Scientist: A leucine sits amid the polar side chains of a helix on our target, a RidA family protein. We start from a 90-residue minibinder modelled over that spot.

The target sequence is MKQSRNPQTVHPPLAHYVHQIEINQPTKILMLSGQVGMTLEKEIPTEASAQLEQALLNIKANLDAANLDVADITKVTIYVTEPIDASIRSTILNDFFGSHTPCMTYLQIQALANPALKVEIDTVVYK

The starting binder is SAKEEYLDRLLARAIRLRDRIEATRAAAPTDPEARARYRSSRSMFRLVARFIRIRKRFARAAGVDLSEFRRRVREELGRFLDENGEEKEV

Folding the sequences together gives this model.
Amino acid sequence: MKQSRNPQTVHPPLAHYVHQIEINQPTKILMLSGQVGMTLEKEIPTEASAQLEQALLNIKANLDAANLDVADITKVTIYVTEPIDASIRSTILNDFFGSHTPCMTYLQIQALANPALKVEIDTVVYK
Amino acid sequence: SAKEEYLDRLLARAIRLRDRIEATRAAAPTDPEARARYRSSRSMFRLVARFIRIRKRFARAAGVDLSEFRRRVREELGRFLDENGEEKEV
């Protein structure tokens, strides 16, 4: 069972996420390697926001392979190497997660392993 | 342009998902394996359609001419999407 909480003794969330998800007796745990903004054909879109979308599509494909849903995503950590406009980022993430609010960390970092890559997402899934 | 190339890639993926939905739809009510593929393909199609809508909105705001892209979407996906780019009920 999963329980989401925003303790009133902590500032409200700053975006579409929840402070904590408590997990008791999960029936399935899925750990993903970091997902990057690369297509099956190994193409990397130029814009960081397009790489964000592609990384999310790759996460969805991994979930489908494990018979899990976006609502089962418990934590994401999103690494970007350059700024993405906050309005664009927010729209993309809200459309991907819908009514689900995962735990989320969003960071700008200096580089990823391949200089053409601008987004990587680490994902933890509990059912 | 890079914006147009990405839109074309999203459209190509949506077309492949359309084909997968059609290929599994008839068997889905009675075959659990076909049903799983059908539901997964519909779920992914809906997400790709949402990303197409996002990209169309930002491209239009940037002054990109989307006339040809919109024509291709109507031609390829008109049975699956309404005029706002939302998945039709099937």

Colleague: All the structures and binding outcomes we discuss are computed predictions, with no experimental measurement behind them.

Scientist: Each step changes the parent, the best design so far. What does S40A do in the binder's second helix?

Colleague: The score is essentially level, so the parent stays. Serine hydrogen-bonds to target D64 and rests against it, while alanine keeps only the packing. That hydrogen bond appears dispensable.

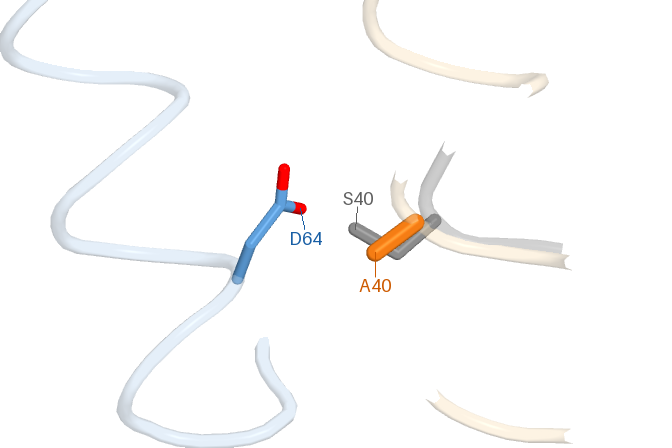
S40A is shown beside target D64, with the old side chain gray, the new one orange and target residues blue. Dashes in these pictures mark polar contacts in a single prediction; the text counts only contacts that most of the models share.

Scientist: And F51L, further along that helix?

Colleague: The modelled interface deteriorates sharply. The phenylalanine lies against target E53, L56, L57 and I92, bridging two helices. With leucine, the binder has no reliable placement. Leucine is also hydrophobic, so this patch probably needs the ring's size or shape.

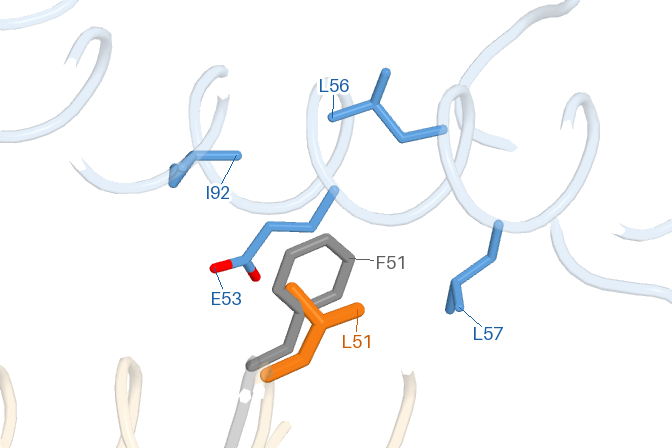
F51L is shown with target E53, L56, L57 and I92.

Scientist: What about A2L in the first helix?

Colleague: It is superior by the score and becomes the parent. Alanine only grazes target T46, whereas the longer leucine packs against it, which may explain the gain. Other contacts shift too: binder I54, for example, now reaches target I88.

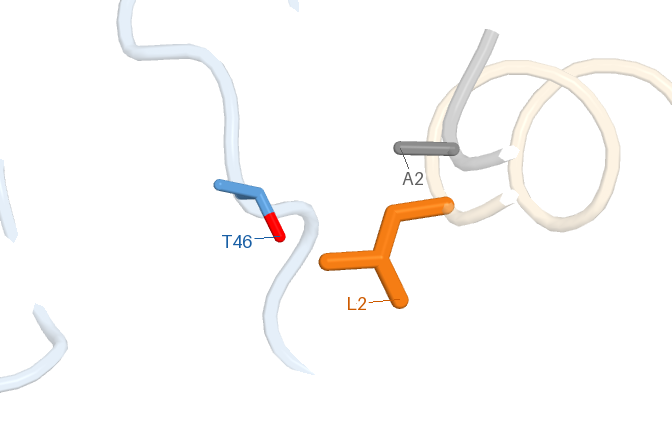
A2L is shown beside target T46.

Scientist: How does R9Y+R57K+F58I fare?

Colleague: It is far inferior by the score. In the parent, R9 forms a salt bridge with target E43, R57 brushes target T91, and F58 covers target S87, I88 and T91. The variant's position is too uncertain to read contacts from, and no single change can be blamed.

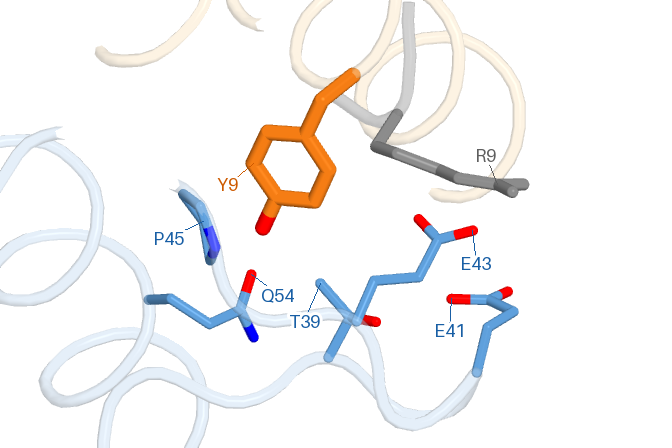
R9Y is overlaid on the parent's pose, near target T39, E41, E43, P45 and Q54.

Scientist: And M44A+R50Q+R55A, all in the second helix?

Colleague: The modelled interface deteriorates greatly, leaving no dependable pose. M44 had packed against target K60 and A61, R50 had bonded to the backbone of target D95, and R55 had paired with target E47 and E53. Losing packing and two positive charges beside acidic residues plausibly hurts, though the effects cannot be separated.

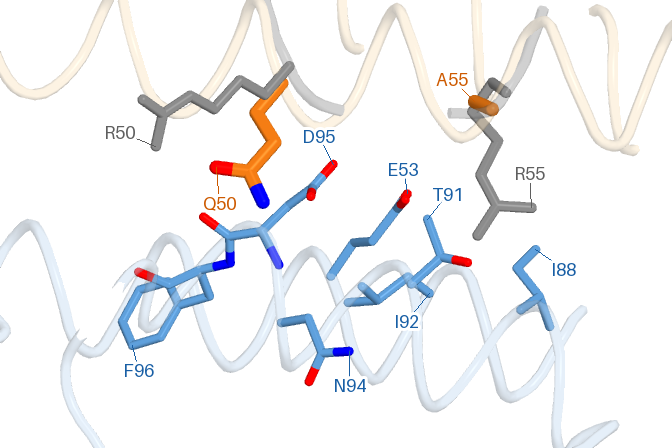
R55A and R50Q are overlaid on the parent's pose, with target E53, I88, T91, I92, N94, D95 and F96.

Scientist: What happens with F51D?

Colleague: By the score it is much inferior, and the binder cannot be placed with confidence. Aspartate puts a short, charged group where the ring met target L56, L57 and I92. Burying that charge, especially near target E53, is probably costly.

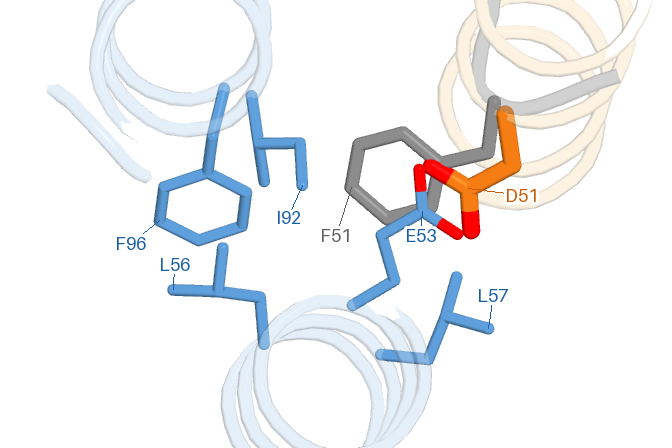
F51D is overlaid on the parent's pose, among target E53, L56, L57, I92 and F96.

Scientist: What comes of F58L+K88R?

Colleague: The modelled interface improves, and both changes join L2 in the parent. L58 keeps only target I88 of the ring's former partners, while binder R50 and R55 gain packing against target D95 and E53, respectively. A smaller hydrophobe may let the helix settle differently. Binder position 88, in a loop, has no lasting target contact either way, but neither change is tested alone.

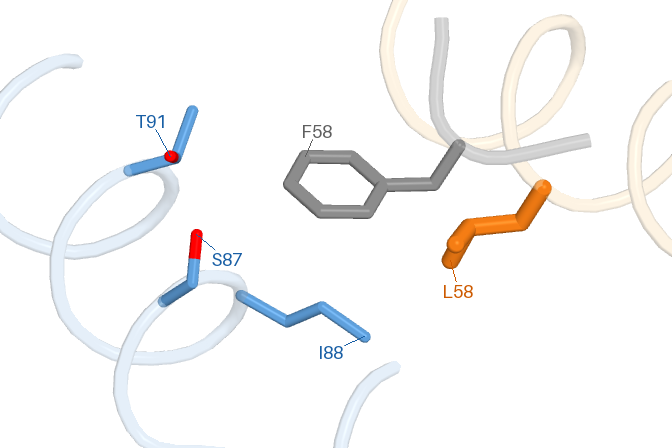
F58L is shown with target S87, I88 and T91.

Scientist: Back in the first helix, what about K3R?

Colleague: It roughly ties with the parent, so K3 stays. Both side chains form a salt bridge with target E47, suggesting that either positive group serves.

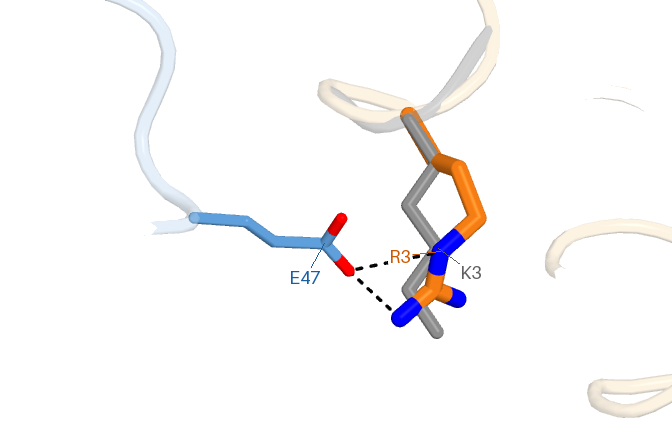
K3R is shown beside target E47.

Scientist: And L2V+F51V?

Colleague: This step is far inferior by the score. Binder position 2 only skims target T46 both before and after. V51 still meets target E53 and L57 but no longer reaches L56 or I92. Although the changes come together, that lost reach fits the earlier results at binder position 51.

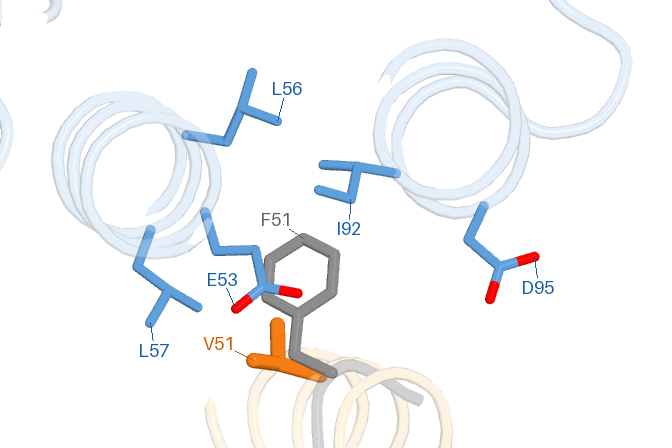
F51V is shown with target E53, L56, L57, I92 and D95.

Scientist: What does M44L do on its own?

Colleague: The modelled interface deteriorates severely, and no trustworthy pose remains. Methionine's flexible, unbranched chain lies against target K60 and A61. Branched leucine may fit that surface poorly despite being similarly hydrophobic.

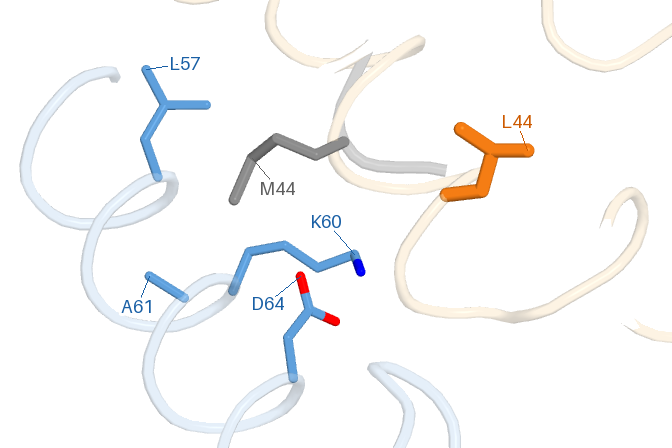
M44L is overlaid on the parent's pose, near target L57, K60, A61 and D64.

Scientist: How about R55Q+V73Y?

Colleague: It is greatly inferior by the score, with the binder's placement unresolved. R55 had formed salt bridges with target E47 and E53 and a hydrogen bond to target S49. Neutral glutamine cannot replace that charge pairing. V73, in the third helix, had no consistent target contact, though a bulky tyrosine there might disturb the binder's own fold.

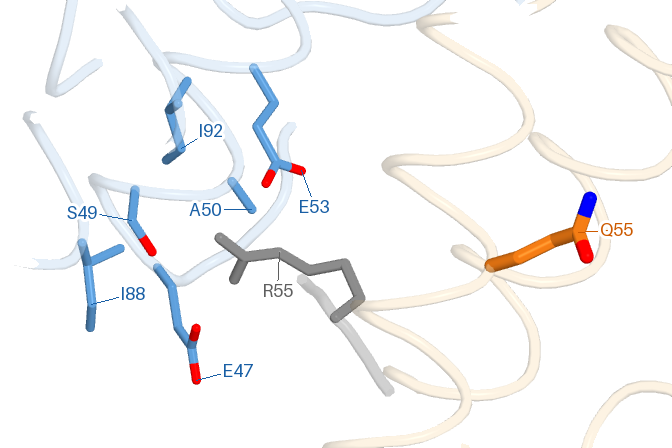
R55Q is overlaid on the parent's pose, with target E47, S49, A50, E53, I88 and I92.

Scientist: What follows from L2A+R9Y+E68D?

Colleague: The modelled interface improves, making this the parent. Y9 trades arginine's salt bridge with target E43 for packing against target T39 and Q54. Binder Y6 now hydrogen-bonds to target Q54 instead of E53 and the A50 backbone. Restored A2 grazes target T46 as leucine did, and position 68 in the third helix still lacks a regular target contact.

The tyrosine's broad ring is a plausible contributor, though it is not isolated. R9Y also appeared in the rejected R9Y+R57K+F58I, so the accompanying residues seem to matter.

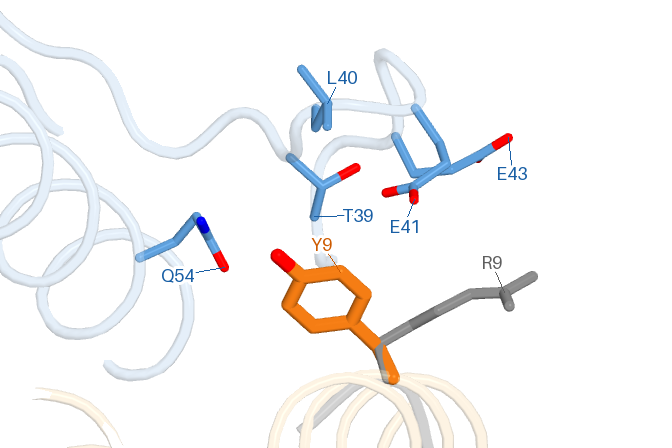
R9Y is shown with target T39, L40, E41, E43 and Q54.

Scientist: And R13K+F51D+R55M?

Colleague: That design is far inferior by the score and has no convincing pose. R13 only brushed target Q54, L57 and A61. Likelier causes are F51D, already damaging alone, and the loss of R55's charge beside target E47 and E53.

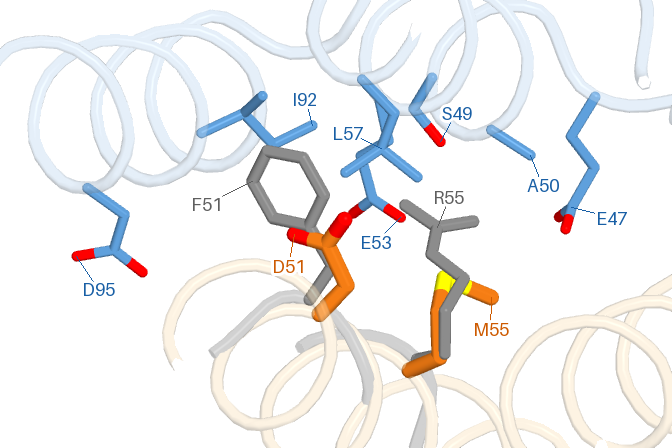
R55M and F51D are overlaid on the parent's pose, with target E47, S49, A50, E53, L57, I92 and D95.

Scientist: What about I54W in the second helix?

Colleague: The modelled interface deteriorates a great deal. Isoleucine sits against target T91 and I92, whereas tryptophan meets I88 and T91. Binder F51 also loses target L56, and R55 loses its packing against target E53. The bulky ring may displace these neighbours, and new contacts from the first helix do not compensate.

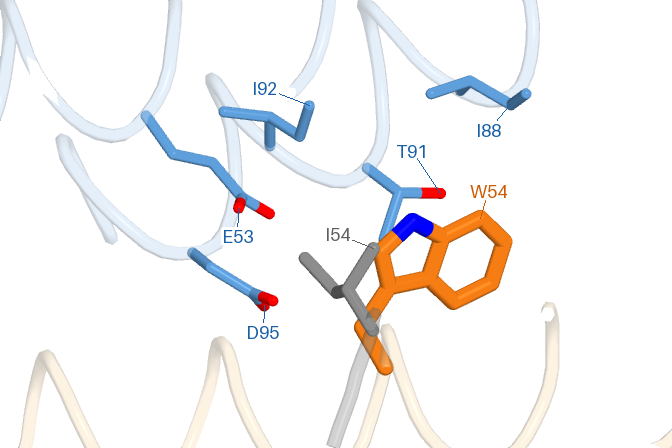
I54W is shown with target E53, I88, T91, I92 and D95.

Scientist: How does R53S+L58Q compare?

Colleague: It is much inferior by the score, which the contacts explain only partly. Binder position 53 has no stable target contact either way, and Q58 still touches target I88. Binder K3 loses packing against target E47, and Y6 its bond to target Q54. Polar glutamine may suit isoleucine poorly, or serine may weaken the binder's helix.

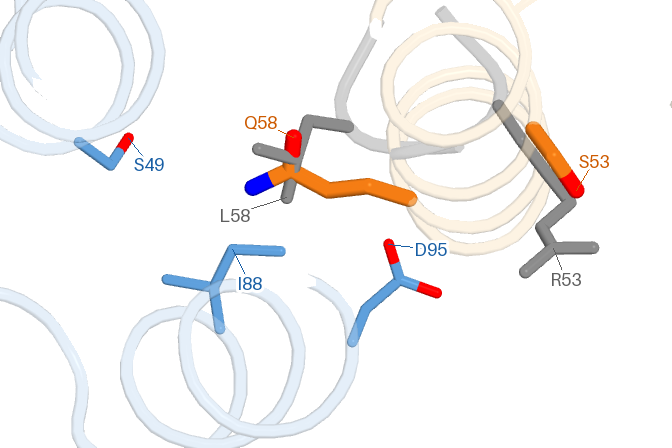
L58Q and R53S are shown with target S49, I88 and D95.

Scientist: And L47R+I54V?

Colleague: There is a large deterioration in the modelled interface. L47 nestles against target L57, K60 and F96. Arginine gains target V70 and a bond to the F96 backbone, but gives up L57. Meanwhile, the shorter V54 only skims target T91 and I92. Lost hydrophobic packing at either position could be responsible.

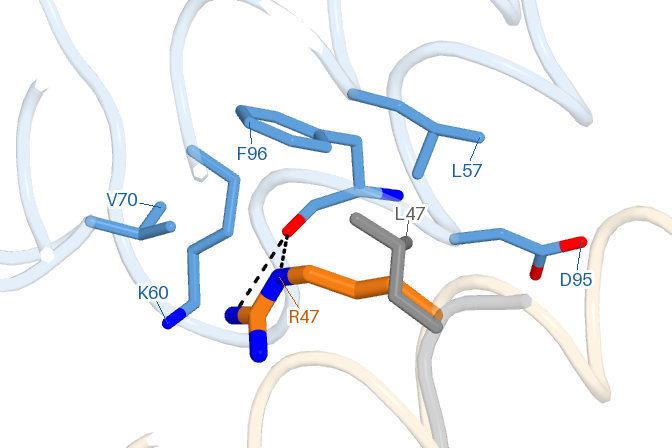
L47R is shown with target L57, K60, V70, D95 and F96.

Scientist: Which design is best overall?

Colleague: The parent produced by L2A+R9Y+E68D. It differs from the start by R9Y+F58L+E68D+K88R, is far superior to it by the score, and has a confidently predicted interface.

Its sequence is SAKEEYLDYLLARAIRLRDRIEATRAAAPTDPEARARYRSSRSMFRLVARFIRIRKRLARAAGVDLSDFRRRVREELGRFLDENGEEREV

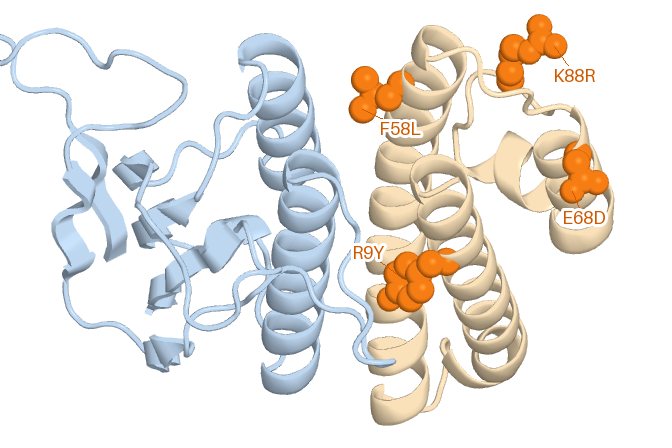
The final complex is shown with the target pale blue, the binder pale orange and side chains that differ from the start as orange spheres.

Scientist: So what does this target want from a binder?

Colleague: The predictions favor a helix with closely fitted hydrophobic side chains: aromatic F51 over target L56, L57 and I92, flexible M44 against target K60 and A61, and medium-sized I54 against target T91 and I92. Combined changes also suggest keeping L47 by target L57 and F96, positive R55 by target E47 and E53, and leucine at 58 against target I88.

On the binder's first helix, the favored design places Y6 and Y9 near target Q54, and either lysine or arginine at 3 can pair with target E47. The predictions argue against smaller or charged residues at binder position 51, leucine at 44, tryptophan at 54 and, less directly, a neutral residue at 55.